Client: An arginine stands out at one end of this site, where the starting binder meets it with two acidic side chains and a leucine. The target is a bacterial BON domain-containing protein.

Target sequence: MVVGGAAGGGYYVGKDQRSVGQISDDTAITARINSHYLRDPDIKSRDIDVDTYQGVVTLHGTVPSTQALGRAIAIAKATKGVKQVVSKLSVAPGQ

Starting binder: SNDDDVEKLVKLSKKIIAVLSAKPPSDESLIEALEGIIRFVDIVEDVDDEDIKRIGEEKIVEFNKLLDIYMKELKEAEKEKQ

Computed backbone of the complex, before any changes:
């Protein structure tokens, strides 16, 4: 929703409904997942965008294999505070 | 104790901001910042004082904004290398 955007005056699509504490929790989840992806030799973290909202993690982007897809989802699901993982990842072999 | 927690939070906050402000951005610095933020959050979760906890949570929101900028810079630096 309001992730990484500069203030532009007026509301973005869907005003962020989260308290400071919820934003803090979601930030920690995103940080934990990205830290794991950055350390994983088979995942290129820059090809995955991790968006966390109220404990629901949405993964966007590409991975090089179905094995990498499964691992990326498993890492997110195992991360402290995650309530649900929605995968929008696709497999793009060869990069 | 709360005094030890505040000291750790201040030290971590300074380190996280310093790392995220340094140029050029790098994967190693991003990992360092992410791990610092994770430790910061863990301390805030254990704090009993509600005012300290709120201040810590507001700081984490600030870290999220800095991270977003930093990660965009990393993506742009990678594109220029290609």
């Amino acid at each position: 929703m309001v992730v990484g955007g500069a203030a532009g005056g007026g509301y973005y699509v869907g005003k962020d409904q989260r308290s400071v504490g919820q934003i803090s929790d979601d930030t920690a989840i995103t940080a934990r997942i990205n830290s794991h992806y950055l350390r994983d030799p088979d995942i290129k973290s820059r090809d995955i965008d991790v968006d966390t909202y109220q404990g629901v993690v949405t993964l966007h982007g590409t991975v090089p294999s179905t094995q990498a897809l499964g691992r990326a989802i498993a890492i997110a699901k195992a991360t402290k505070g995650v309530k649900q993982v929605v995968s929008k990842l696709s497999v793009a072999p060869g990069q | 104790s709360n005094d030890d927690d505040v000291e750790k939070l201040v030290k971590l906050s300074k380190k996280i901001i310093a790392v995220l402000s340094a140029k050029p951005p790098s994967d190693e610095s991003l990992i360092e910042a992410l791990e610092g933020i994770i430790r910061f959050v863990d301390i805030v979760e254990d704090v009993d004082d509600e005012d300290i906890k709120r201040i810590g949570e507001e700081k984490i929101v600030e870290f999220n904004k800095l991270l977003d900028i930093y990660m965009k810079e990393l993506k742009e630096a990678e594109k220029e290398k290609q």

Consultant: That is the target's Arg46. The binder's second and third helices also lie against a target helix running from Val20 to Arg39. All structures and outcomes here come from computation, and none is confirmed by experiment.

Client: Take Leu34→Ile + Val61→Pro. The leucine rests on target Ala31, Asn34 and Ser35, and the valine on target Ile23.

Consultant: Predicted binding is sharply reduced, and no reliable pose emerges. Proline may disrupt the third helix, and isoleucine's branching near the backbone may fit poorly, but the two cannot be separated.

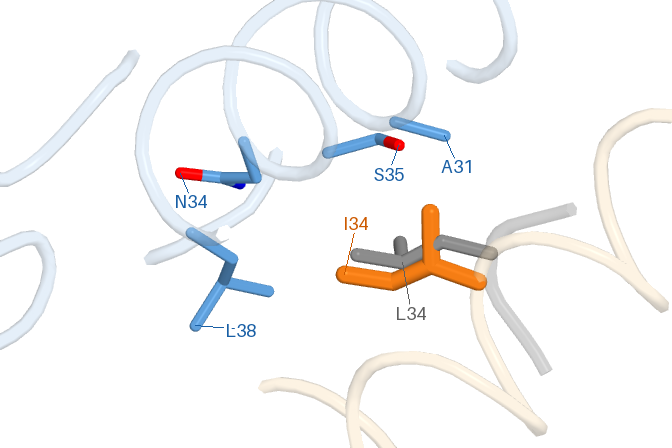
Leu34→Ile near target Ala31, Asn34, Ser35 and Leu38, with the old side chain gray, the new one orange and target residues blue. Each close-up shows one of several predicted models, with close polar atoms joined by dashes; only those that persist from model to model count as bonds in the text.

Client: What about Ile37→Met + Ile38→Gln? Ile37 only grazes target Ala31, while Ile38 lies against target Ala31 and Arg32.

Consultant: The pair is computed to be highly unfavorable, leaving the binder's placement uncertain. A polar amide replacing a contacting isoleucine is a plausible cause, though methionine could contribute.

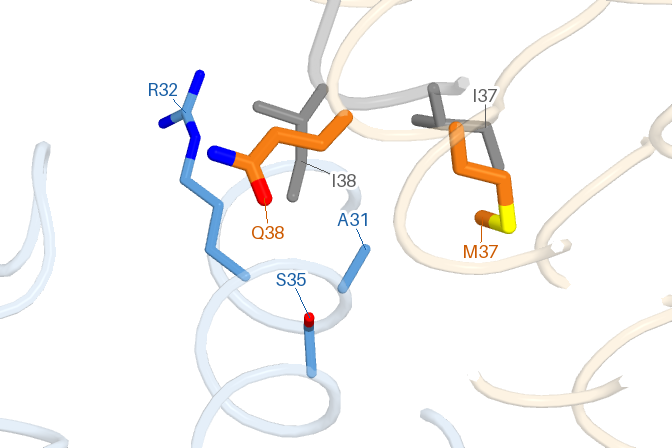
Ile37→Met + Ile38→Gln beside target Ala31, Arg32 and Ser35.

Client: And Glu45→Ala? The glutamate forms a salt bridge with target Lys80 but also sits near target Asp25.

Consultant: The predicted effect is positive, so this becomes the running best. Alanine makes no lasting contact, which suggests that relieving repulsion from Asp25 outweighs losing the bridge. Elsewhere, binder Asn64 gains a hydrogen bond to target Thr27 and binder Ile31 reaches target Arg39, while binder Val61 leaves target Ile23.

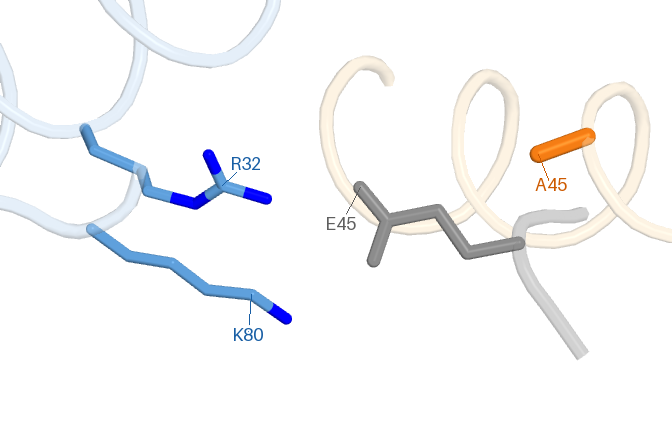
Glu45→Ala with target Arg32 and Lys80.

Client: How does Leu34→His + Ile60→Tyr fare? Leu34 covers target Ala31, Asn34 and Ser35, and Ile60 spans target Ser24 and Thr27.

Consultant: It is inferior to the running best by the score. Histidine hydrogen-bonds to target Asn34 but gives up Ser35, tyrosine keeps only Ser24, and the binder's Asn64 loses its bond to Thr27. The rings probably fit these surfaces less well than the aliphatic side chains.

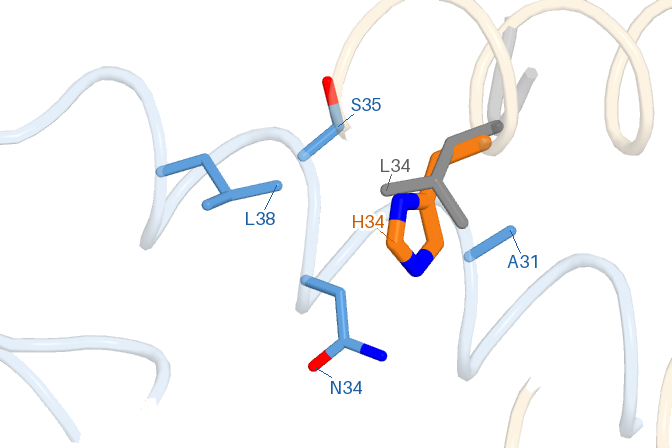
Leu34→His among target Ala31, Asn34, Ser35 and Leu38.

Client: Consider Glu35→Trp + Asp68→Trp. Glu35 pairs with target Arg39, and Asp68 just brushes target Gly5 and Gly9.

Consultant: That variant is far less likely to bind, by the model. Trp35 merely skims Arg39 and Trp68 skims target Gly8 to Gly10. Binder Ile31 also loses Arg39, although binder Met71 gains target Asn34. Both large rings seem to add bulk without finding a place to settle.

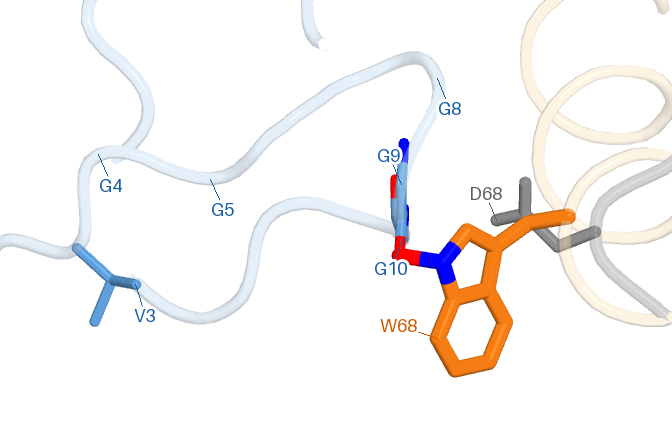
Asp68→Trp near target Val3, Gly4, Gly5, Gly8, Gly9 and Gly10.

Client: What does Ile38→Gln do alone, at that contact with target Ala31 and Arg32?

Consultant: The predicted effect is strongly negative, again without a dependable pose. This mutation could therefore account for the earlier result with Ile37→Met. An alanine methyl and the hydrocarbon stem of an arginine likely need a nonpolar partner, and an amide is costly to bury.

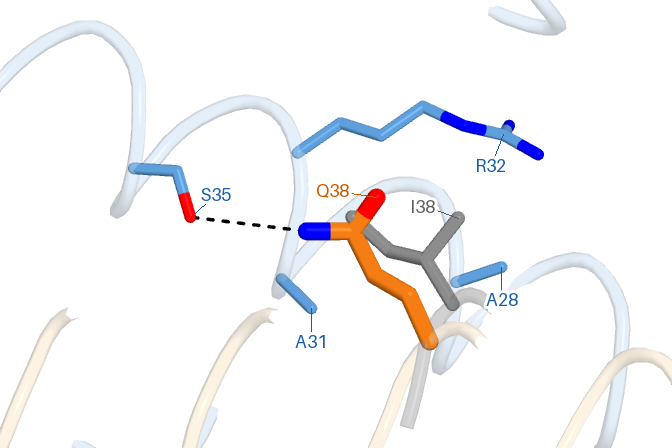
Ile38→Gln facing target Ala28, Ala31, Arg32 and Ser35.

Client: Next is Glu35→Thr + Val41→Ser. The glutamate bridges to target Arg39, and the valine touches target Ser24 and Ala28.

Consultant: Predicted binding is essentially unchanged, and the running best stays. Threonine hydrogen-bonds to Arg39, while serine makes only faint contact with target Ala28 and Arg32. Binder Val61 regains target Ile23 as binder Asn64 loses its hydrogen bond. Both mutated positions appear tolerant, unless their effects cancel.

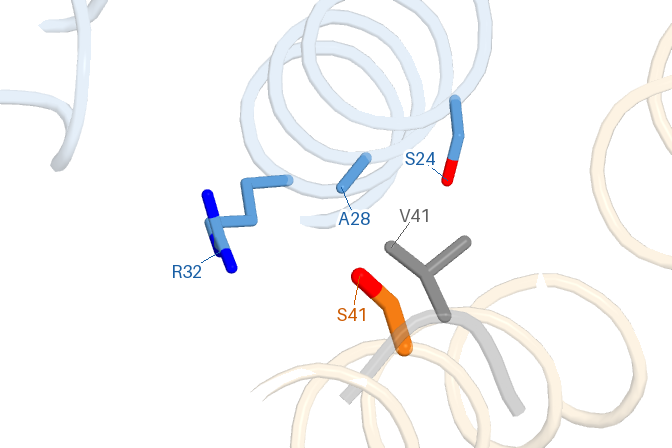
Val41→Ser next to target Ser24, Ala28 and Arg32.

Client: And Asn64→Thr + Lys75→Gln? Asn64 contacts target Gly10 and hydrogen-bonds to target Thr27, while Lys75 leans on target Arg46.

Consultant: By the score, it is markedly inferior. Threonine retains only Gly10, and glutamine hardly reaches Arg46. Shorter side chains may loosen the third helix at two points. The hydrogen bond alone is a doubtful explanation, since the previous variant loses it at no evident cost.

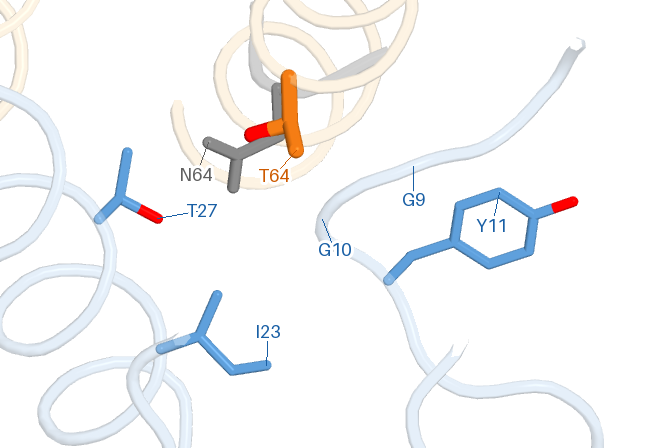
Asn64→Thr with target Gly9, Gly10, Tyr11, Ile23 and Thr27.

Client: What comes of Ile31→Leu + Glu78→Arg? Ile31 sits against target Leu38 and Arg39, and Glu78 against target Arg46.

Consultant: This is computed to be favorable, and both mutations enter the running best. Leucine keeps the old contacts and adds target Ser35, perhaps because it branches farther from the backbone. Arg78 lies along Arg46 despite their like charges, so its contacts offer no obvious reason for a gain. Neither mutation can take the credit alone.

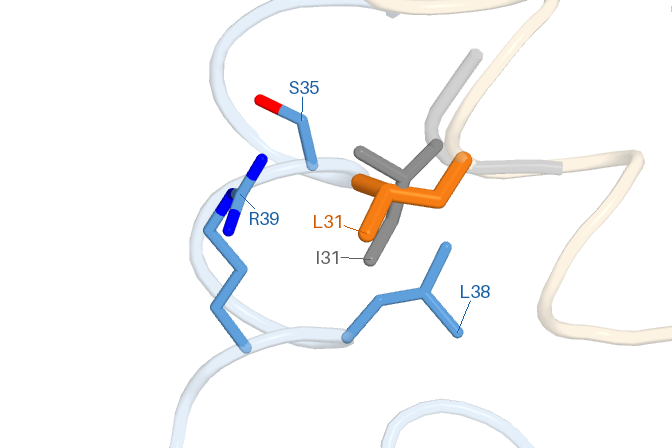
Ile31→Leu against target Ser35, Leu38 and Arg39.

Client: How about Leu34→Met + Ile60→Thr? These replace the contacts with target Ala31, Asn34 and Ser35, and with target Ser24 and Thr27, respectively.

Consultant: Predicted binding is greatly reduced, with no trustworthy pose. Methionine is nonpolar but more flexible than leucine, and threonine is smaller and more polar than isoleucine. Either could spoil a close fit.

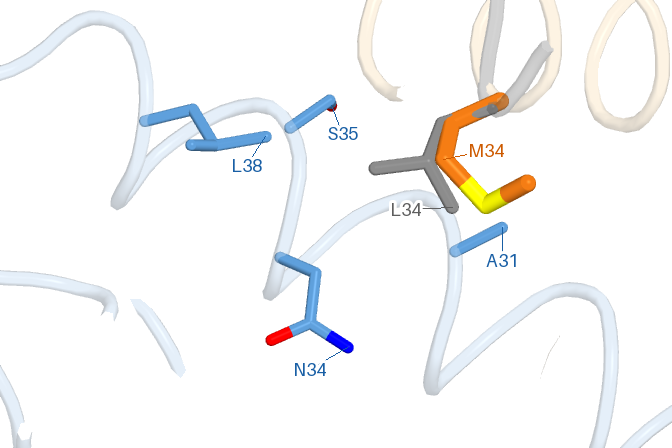
Leu34→Met laid onto the earlier design's pose, with target Ala31, Asn34, Ser35 and Leu38.

Client: Suppose only Ile60→Gln, where the isoleucine covers target Ser24 and Thr27.

Consultant: The predicted effect is negative, and large. Glutamine touches and hydrogen-bonds to Ser24 but abandons Thr27. Tyrosine loses that same contact, so covering the threonine with a compact nonpolar group seems more valuable than bonding to the serine.

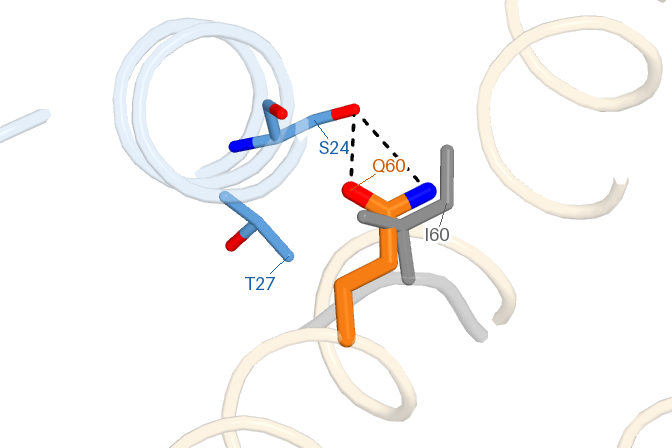
Ile60→Gln beside target Ser24 and Thr27.

Client: What of Pro24→Glu + Met71→Arg? The proline is in a loop with no consistent target contact, and the methionine has slight contact with target Asn34.

Consultant: Predicted binding is improved, making this the running best. The pose shifts, and Arg71 settles against Asp49 and Asp51 on a target strand, while Glu24 stays clear of the target. The backbone of binder Pro25 gains a hydrogen bond to target Arg46, though salt bridges from binder Asp42 to target Arg32 and binder Lys75 to target Asp49 disappear. Positive charge plausibly suits the acidic strand, but the altered loop may help too.

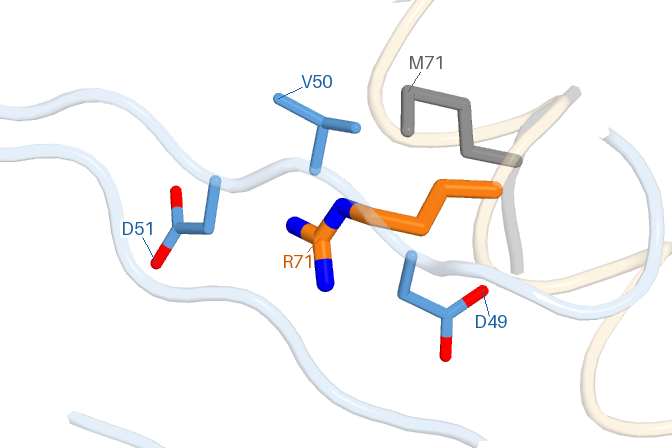
Met71→Arg near target Asp49, Val50 and Asp51, with the old binder laid onto the new pose.

Client: And Leu31→Lys? The leucine touches target Ser35, Leu38 and Arg39.

Consultant: The variant is less likely to bind, by the model. Lysine keeps Leu38 and Arg39 but loses Ser35. Isoleucine also lacks that contact, so an added cost here may be bringing positive charge toward Arg39.

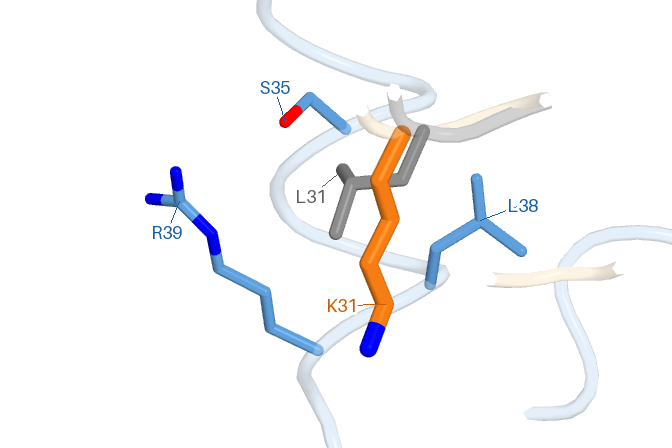
Leu31→Lys with target Ser35, Leu38 and Arg39.

Client: What about going back with Arg78→Glu? In the current pose, the arginine hydrogen-bonds to the backbone of target Arg46, touches target Asp47 and forms a salt bridge with target Asp49.

Consultant: The reversal is computed to be unfavorable. Glutamate holds no stable contact, and a new hydrogen bond from binder Tyr70 to Arg46 does not compensate. In this pose, position 78 faces acidic residues, which probably explains the preference for arginine.

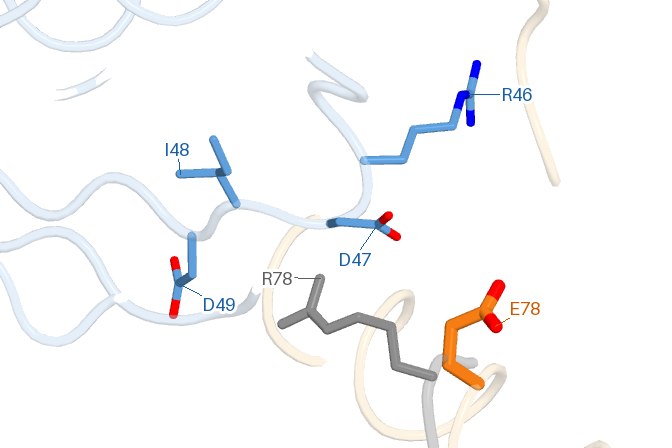
Arg78→Glu near target Arg46, Asp47, Ile48 and Asp49.

Client: How does Glu35→Gln compare, given the glutamate's salt bridge with target Arg39?

Consultant: The predicted effect is about neutral, and glutamate stays. Glutamine only lightly touches target Ser35 and Arg39. Together with the threonine variant, this suggests the bridge contributes little, perhaps because water competes for both charges.

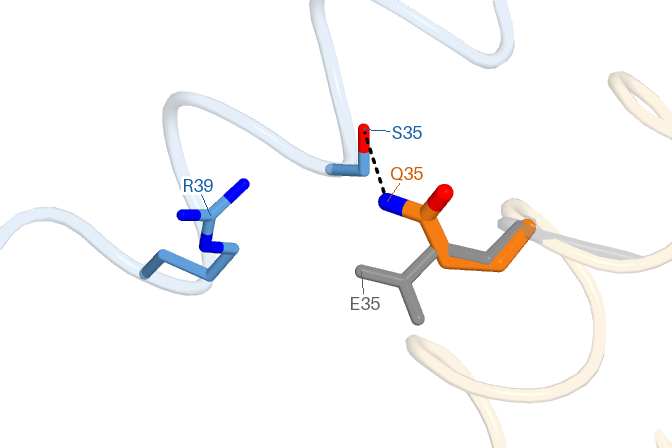
Glu35→Gln beside target Ser35 and Arg39.

Client: Then Leu34→Glu + Arg78→Met? Leu34 rests on target Ala31, Asn34 and Ser35, and Arg78 engages target Arg46, Asp47 and Asp49.

Consultant: It is much inferior by the score. Glu34 hydrogen-bonds to target Asn34 but loses Ser35, Met78 touches only Arg46, and the pose shifts, breaking the bond from binder Pro25 to Arg46. Burying an acid and removing a well-placed positive charge may both be costly.

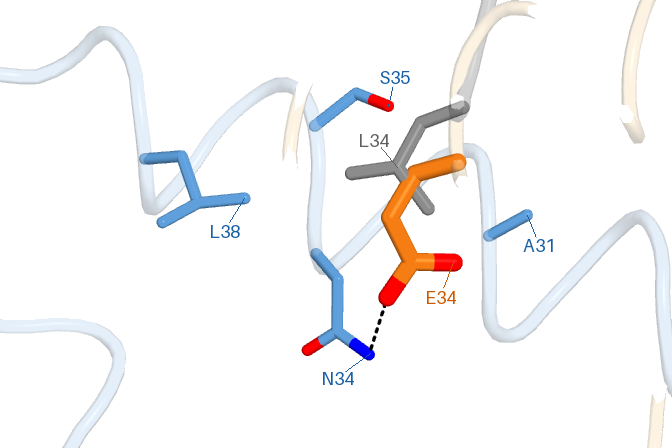
Leu34→Glu among target Ala31, Asn34, Ser35 and Leu38.

Client: Which design is best overall?

Consultant: The one carrying Pro24→Glu + Ile31→Leu + Glu45→Ala + Met71→Arg + Glu78→Arg. Its predicted binding is greatly improved over the start, and its interface is modelled with confidence.

Final sequence: SNDDDVEKLVKLSKKIIAVLSAKEPSDESLLEALEGIIRFVDIVADVDDEDIKRIGEEKIVEFNKLLDIYRKELKEARKEKQ

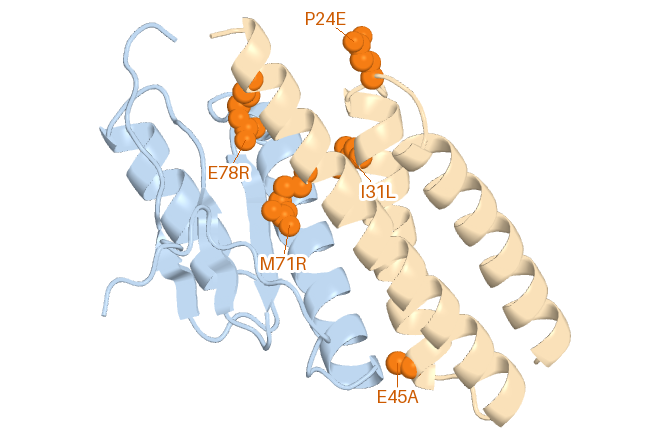
The whole final complex, with the target pale blue, the binder pale orange and side chains that differ from the start as orange spheres.

Client: So what does this target want from a binder?

Consultant: The predictions favor aliphatic side chains along the target helix: Ile38 over target Ala31 and Arg32, Ile60 over target Ser24 and Thr27, and Leu31 over target Ser35, Leu38 and Arg39. Leu34 also looks worth keeping, as does Asn64 at target Thr27, although each is only ever changed alongside another residue.

Toward the target's Asp47, Asp49 and Asp51, they favor arginine at binder position 78 and, less certainly, at 71. Alanine is preferred to glutamate at binder position 45, near target Asp25, while positions 35 and probably 41 accept modest polar replacements.

The things to avoid are polar groups in the nonpolar center, even when they gain a hydrogen bond, lysine at binder position 31, acids facing the target's aspartates and, on the evidence of paired mutations, bulky rings or a proline within an interface helix.